Designing a minibinder against the antidote protein HigA

An exposed leucine on a helix near the C-terminus marks the middle of the binding site on HigA, a bacterial addiction module antidote protein. The binder is a helical miniprotein of 90 residues.

Target sequence: MAMHNPPHPGSILREDVLPELDITVNQVAEQVGVNRVTLSRVINEHSGVSVEMALKLEAWYDQLGYKGGRAEHWLKMQLAHDLWQARQHAA

Starting binder: SNYNLDFVDERDFDPDAVNDMTNDVMAALMKEFGDQLKDDQKETLREDALIAVMIIFKDNGDGLDSDDETKSIIIDVLSPMVEQLLAANQ

The two are predicted to dock like this:
């Protein structure tokens, strides 16, 4: 079900990444290099993942030694989510 | 339009930049798939590409770094849609 109701990337951070690492939003913001409020808005799905945020998340994964977390993957997820949402709410 | 456009704030978009990127995405898709798509499928795909470009620009404003990377992302998100159209034509 790759394209049906694609998740917002913030939910992946909130529900998968942060719990797996046992890390707080404040710690992630510090390590990623973003303002905590900015990150919180992404995690709570009030803001999307921009190119700038995607690149910072990619660098963060590299610092952790994790494979994955590529900027393009975050951006594809965000775009797929938004495109699906826009179609579902068409007049 | 088959899309809700309430997310669009016209004041933050450069319409020429949006159209240029949409044309680039469509040119790439037509180069690879154009012979296999019907005219109405091409028109639907262009609307999808336009909306995808607008979404990316909304999220990034002036911060887009690389047209090639941005174009590749949009093409990859649209690819499952193209594959479905091609399968339906067979």
């Amino acid at each position: 079900m790759a394209m049906h109701n694609p998740p917002h990337p913030g939910s992946i951070l909130r529900e998968d990444v942060l719990p797996e690492l046992d890390i707080t939003v404040n710690q992630v913001a510090e390590q990623v290099g973003v303002n905590r409020v900015t990150l919180s808005r992404v995690i709570n799905e009030h803001s999307g993942v921009s190119v700038e945020m995607a690149l910072k998340l990619e660098a963060w994964y590299d610092q952790l030694g994790y494979k994955g977390g590529r900027a393009e993957h975050w951006l594809k997820m965000q775009l797929a989510h938004d495109l699906w949402q826009a179609r579902q709410h068409a007049a | 339009s088959n899309y809700n456009l309430d997310f669009v704030d016209e004041r933050d978009f450069d319409p020429d930049a949006v159209n240029d990127m949409t044309n680039d995405v469509m040119a790439a898709l037509m180069k690879e798939f154009g012979d296999q798509l019907k005219d109405d499928q091409k028109e639907t795909l262009r609307e999808d590409a336009l909306i995808a470009v607008m979404i990316i620009f909304k999220d990034n404003g002036d911060g887009l770094d690389s047209d090639d990377e941005t174009k590749s992302i949009i093409i990859d998100v649209l690819s499952p849609m193209v594959e479905q159209l091609l399968a339906a034509n067979q």

That leucine is the target's L79. In the starting design, binder helix 2 lies against the target's L79, D82 and L83, helix 3 meets its L75, K76, L79 and A80, and the loop between these helices reaches its S50 and V51.

Each step makes one mutation in the incumbent, the best design so far, and is judged against it. All structures and outcomes here are predictions from a model, and none has been checked by experiment.

Step 1. Problem: What does D to L at position 59, in binder helix 2, do? Solution: The modelled interface improves, and the variant becomes the incumbent. The aspartate sits close to the target's D82, another negative charge. The leucine instead rests on the target's Q78 and forms a backbone hydrogen bond with its V51, while binder N60 loses its own bond to that backbone. Relief of repulsion and new packing probably both contribute.

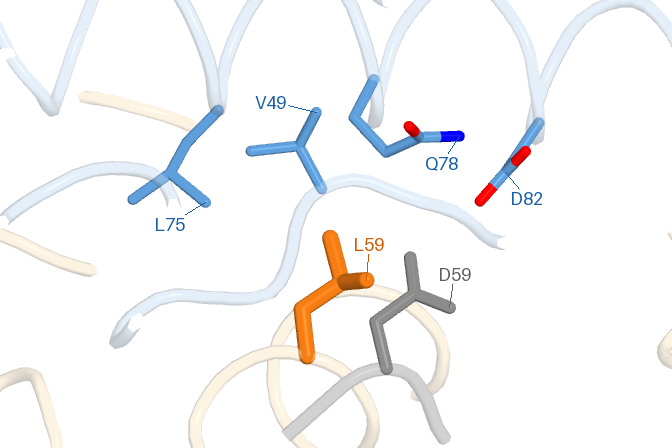
D to L at position 59, with the old side chain gray, the new one orange, and target V49, L75, Q78 and D82 blue. Dashes in these pictures mark polar contacts in a single prediction; a bond that most other predictions lack is treated as absent in the text.

Step 2. Problem: How does I to M at position 56, also in helix 2, fare? Solution: It brings a large predicted gain and is carried forward. Both side chains lie against the target's L79, so the contacts alone do not explain the difference. Methionine is flexible and unbranched, and may fit around that leucine more comfortably.

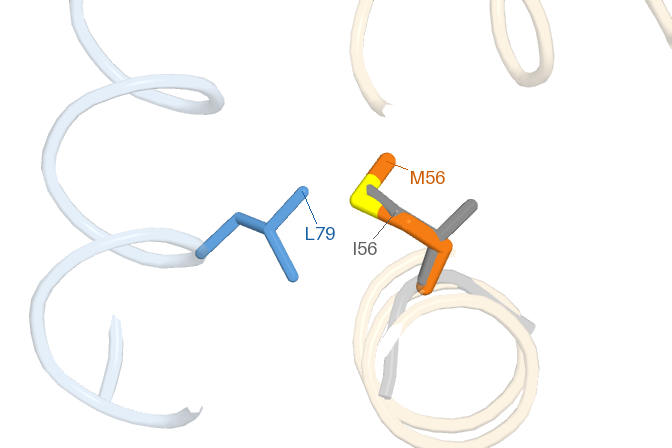
I to M at position 56, beside target L79.

Step 3. Problem: What follows from A to R at position 52, in helix 2? Solution: The variant is far inferior by the score and is dropped. The alanine only grazes the target's L79 and L83, and with arginine the model cannot place the binder reliably. A long, charged side chain probably has neither room nor a polar partner beside these leucines.

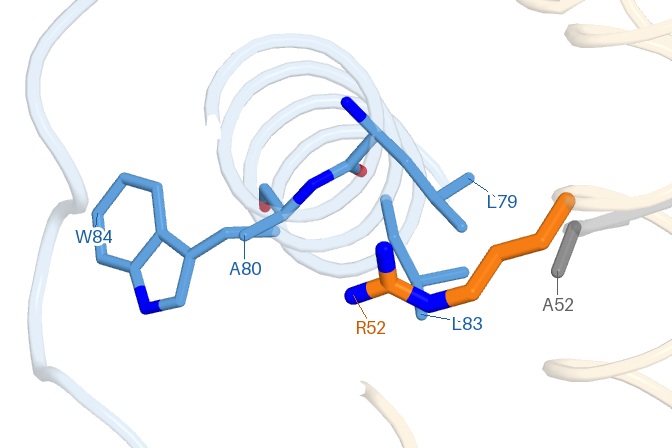
A to R at position 52, with the variant laid onto the earlier pose, near target L79, A80, L83 and W84.

Step 4. Problem: What is the effect of L to F at position 78, in helix 3? Solution: The modelled interface deteriorates sharply, so the leucine stays. It hardly reaches the target's L83, whereas phenylalanine presses against it, and binder P80 loses contact with the target's A2. The ring may disturb how the helices sit together, at a cost that outweighs the added contact.

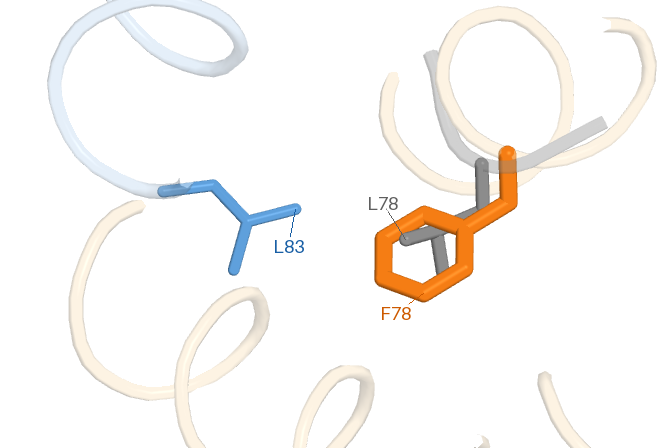
L to F at position 78, beside target L83.

Step 5. Problem: How does the design respond to I to K at position 55, in helix 2? Solution: The mutation is predicted to be very harmful and is discarded. The isoleucine spans the target's L79, D82 and L83, while the lysine variant has no dependable binding geometry. Lysine could in principle pair with that aspartate, but placing a charge against the leucines likely costs much more.

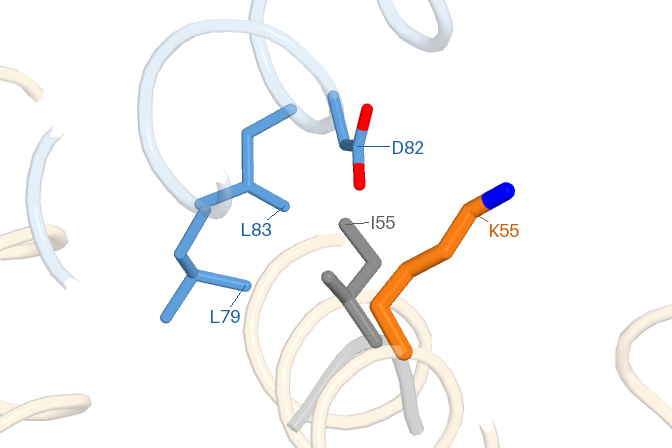
I to K at position 55, with target L79, D82 and L83.

Step 6. Problem: What does D to L at position 65, in the loop between helices 2 and 3, do? Solution: It is expected to help and joins the incumbent. The aspartate has no lasting partner on the target, but leucine settles against the target's V51. Binder L64 now touches the target's E52, and binder D62 comes near that same acid. Covering the nonpolar valine is the likely benefit.

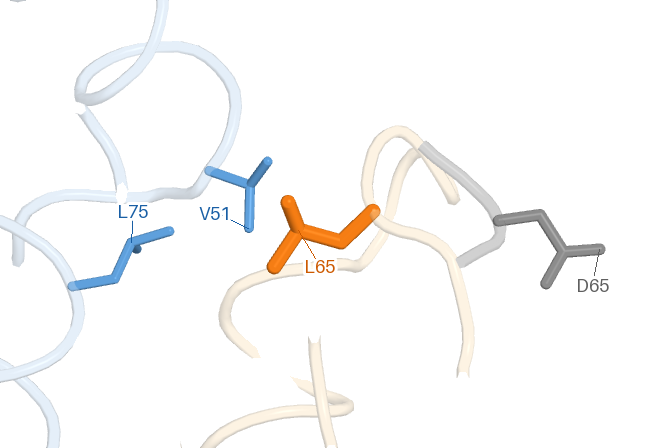
D to L at position 65, with the old binder laid onto the new pose, near target V51 and L75.

Step 7. Problem: What comes of Y to M at position 3, in the binder's N-terminal loop? Solution: The score hardly moves, and the incumbent stands. The tyrosine leans on the target's D82, while methionine just brushes its H81. The ring's contact appears to contribute little.

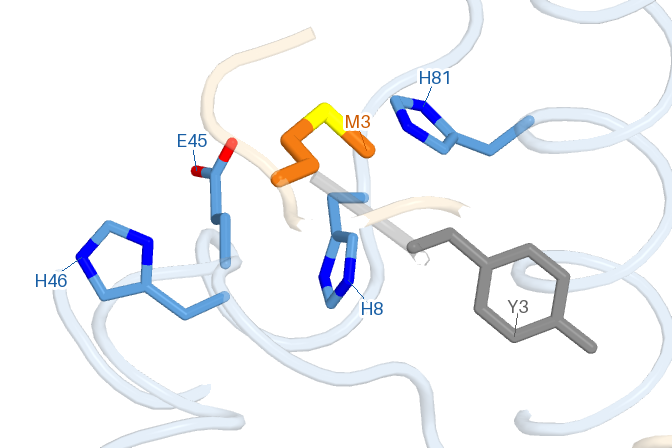
Y to M at position 3, with the old binder laid onto the new pose, near target H8, E45, H46 and H81.

Step 8. Problem: How does M to E at position 81, in helix 3, fare? Solution: It is predicted to be harmless, but is not adopted. The methionine lies against the target's L83. Glutamate gives that up and skims the target's A2, while binder P80 picks up the target's M1. This position may be exposed enough to keep a charge in water.

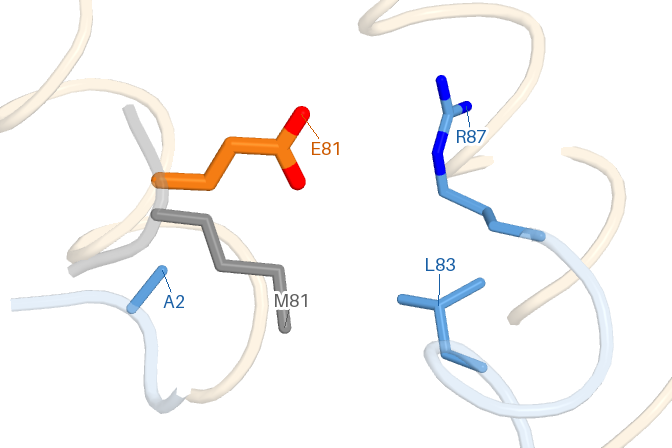
M to E at position 81, with target A2, L83 and R87.

Step 9. Problem: What about M to W at position 81? Solution: There is no clear predicted gain or loss, and methionine remains. Tryptophan keeps the contact with the target's L83 and adds its M3 and R87. Binder A52 also meets target L83, and binder L65 meets target L75. With glutamate and tryptophan both tolerated, packing here seems to matter little.

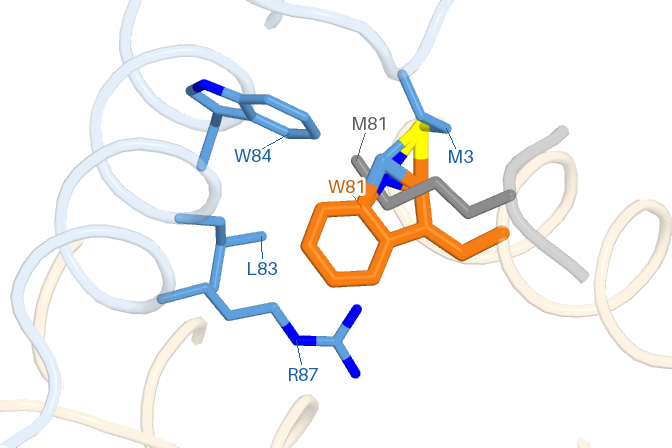
M to W at position 81, with target M3, L83, W84 and R87.

Step 10. Problem: What follows from L to F at position 65, in the connecting loop? Solution: The modelled interface is about as good as before, so leucine is retained. Leucine touches the target's V51, and the ring extends this to its L55 and L75, while binder F7 gains target A86. Covering the valine, which both side chains do, may be all this position needs.

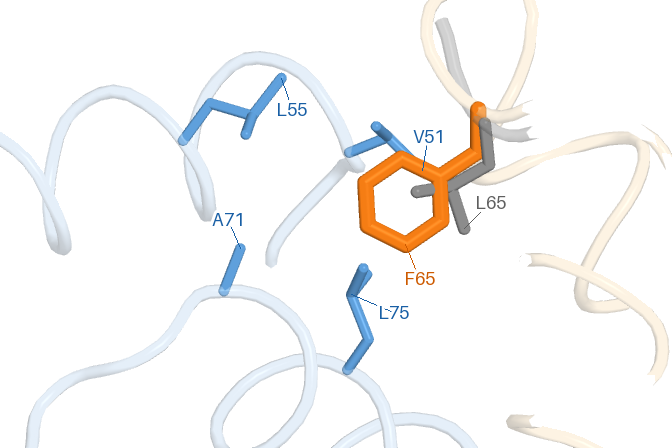
L to F at position 65, with target V51, L55, A71 and L75.

Step 11. Problem: What is the effect of N to Y at position 60, just after helix 2? Solution: It is a large predicted loss and is rejected. The asparagine sits against the target's V51, which tyrosine scarcely reaches. Elsewhere, binder Y3 gains target R87, binder Q84 gains target M3, and binder D62 leaves target E52. These scattered changes suggest a shift in the binder, perhaps because the turn needs a compact residue.

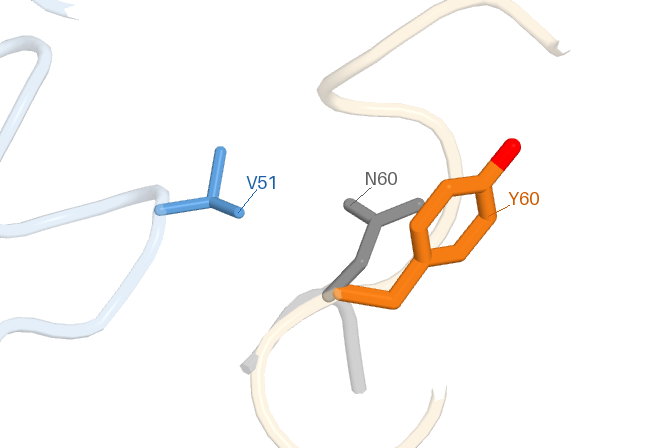
N to Y at position 60, beside target V51.

Step 12. Problem: What does D to R at position 48, in helix 2, do? Solution: The variant is about level by the score, and the aspartate stays. A salt bridge to the target's R87 gives way to packing between the two positively charged arginines. Binder A52 gains target L83, and binder P80 gains target M1. Either the salt bridge is worth little, as is common in exposed places, or the new packing offsets its loss.

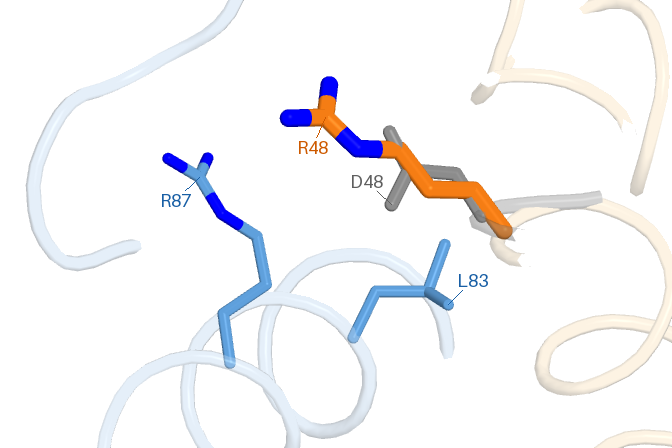
D to R at position 48, with target L83 and R87.

Step 13. Problem: How does D to E at position 62, in the connecting loop, fare? Solution: It is expected neither to help nor to hurt, and is not kept. Both acids lie near the target's E52, so the longer side chain leaves the pairing of like charges in place.

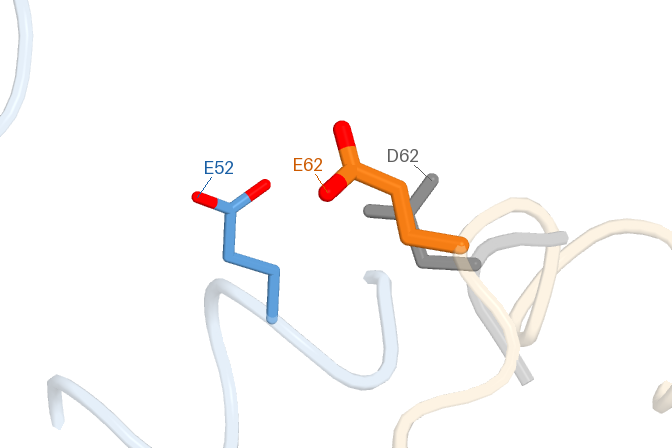
D to E at position 62, beside target E52.

Step 14. Problem: What comes of S to D at position 1, the binder's N-terminus? Solution: The mutation is predicted to be neutral, leaving the incumbent unchanged. Neither residue holds a contact with the target, so the added charge presumably has nothing to act on.

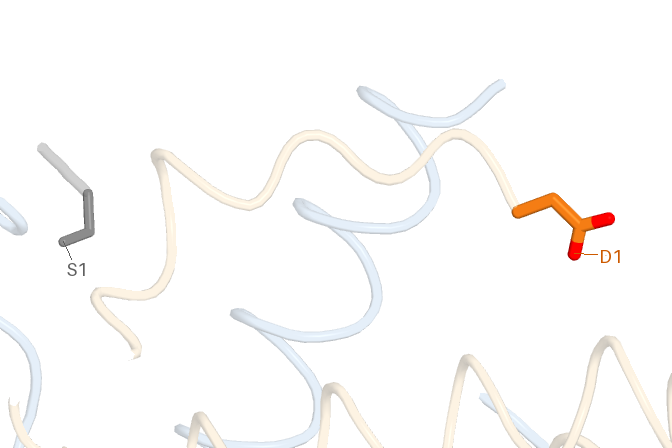
S to D at position 1, with the old binder laid onto the new pose and no target residue close enough to draw.

Step 15. Problem: How does the design respond to V to Y at position 77, in helix 3? Solution: The modelled interface deteriorates, and valine is retained. Valine nestles among the target's K76, L79 and A80, while tyrosine trades the lysine for the target's L83. Binder I73, I74 and M81 lose their contacts with target K76, L79 and L83, respectively. The ring probably props helix 3 away from the surface.

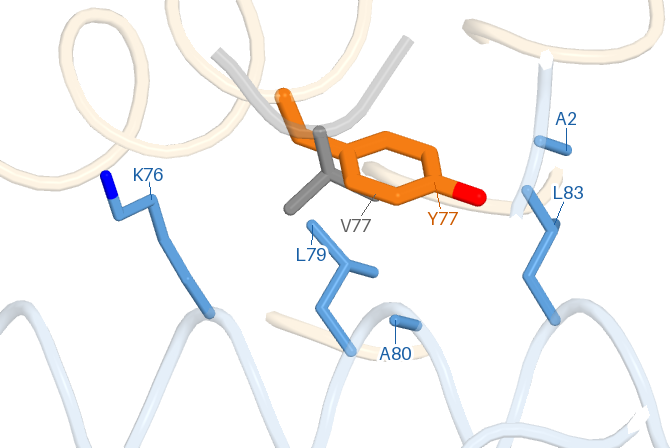
V to Y at position 77, with target A2, K76, L79, A80 and L83.

Step 16. Problem: What follows from T to F at position 44, in helix 2? Solution: The score is much the same, so the incumbent stands. Neither side chain stays in touch with the target, although binder F7 gains target A86. The position seems too far from the site for a ring to be useful.

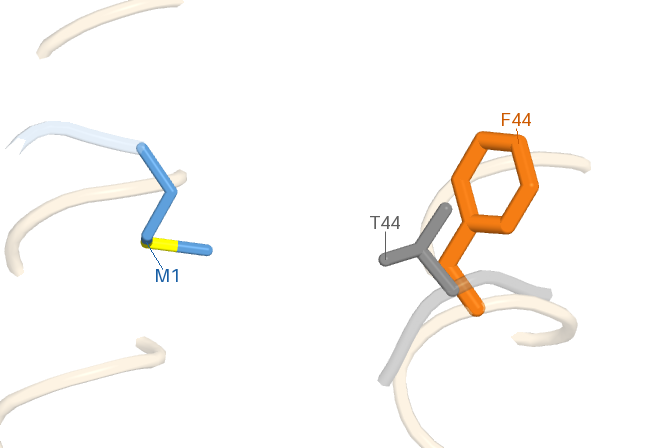
T to F at position 44, with target M1.

Step 17. Problem: What does N to M at position 2, in the N-terminal loop, do? Solution: It is predicted to be harmless, and is not carried forward. Asparagine grazes the target's E45 and H46, and methionine grazes its A90. Such faint, shifting contacts suggest a loosely held tail.

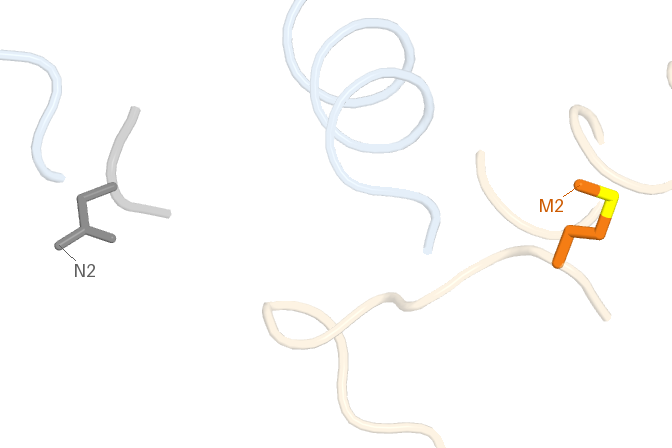
N to M at position 2, with the old binder laid onto the new pose and no target residue near enough to show.

Step 18. Problem: What is the effect of A to M at position 52, in helix 2? Solution: The variant is inferior by the score, and alanine stays. Alanine rests on the target's L79. Methionine adds the target's L83, which binder D48 now touches too. Since arginine also fares poorly here, space is probably tight, with methionine doing less harm because it is uncharged.

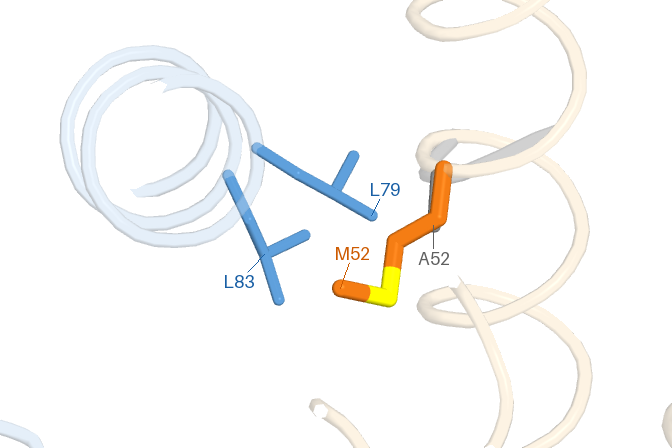
A to M at position 52, with target L79 and L83.

Step 19. Problem: How does D to G at position 62, in the connecting loop, fare? Solution: The modelled interface holds steady, and the mutation is not adopted. Glycine removes the negative charge near the target's E52 and makes no lasting contact itself. As aspartate, glutamate and glycine perform alike, that repulsion is probably weak.

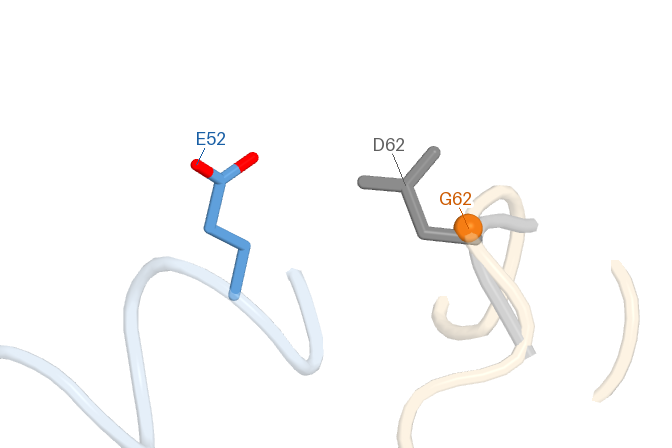
D to G at position 62, with target E52.

The best design overall carries D to L at position 59, I to M at position 56 and D to L at position 65. It is far superior to the start by the score, and its interface is predicted with confidence.

Final binder: SNYNLDFVDERDFDPDAVNDMTNDVMAALMKEFGDQLKDDQKETLREDALIAVMIMFKLNGDGLLSDDETKSIIIDVLSPMVEQLLAANQ

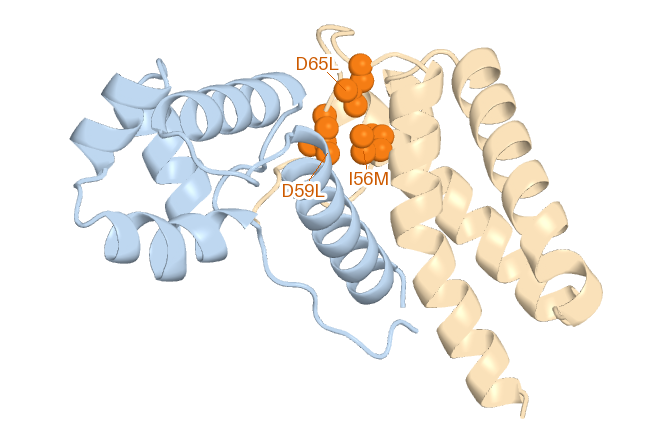
The whole final complex, with the target pale blue, the binder pale orange and the side chains that differ from the start as orange spheres.

The predictions favor a binder that covers the target's L79 and L83 with closely fitted nonpolar side chains. On binder helix 2, that means a small alanine at 52, a hydrophobic isoleucine at 55 and a flexible methionine at 56. On helix 3, it means a compact valine at 77 and leucine at 78. Around the target's V51, they favor leucine at binder position 59, asparagine at 60, and leucine or phenylalanine at 65.

Binder positions 1, 2, 3, 44, 48, 62 and 81 tolerate the mutations tried, with no predicted gain. The predictions argue against positive charge at binder positions 52 and 55, aspartate at 59 and 65, extra bulk at 52, and aromatic rings at 60, 77 and 78, even where the larger side chain reaches a new part of the target.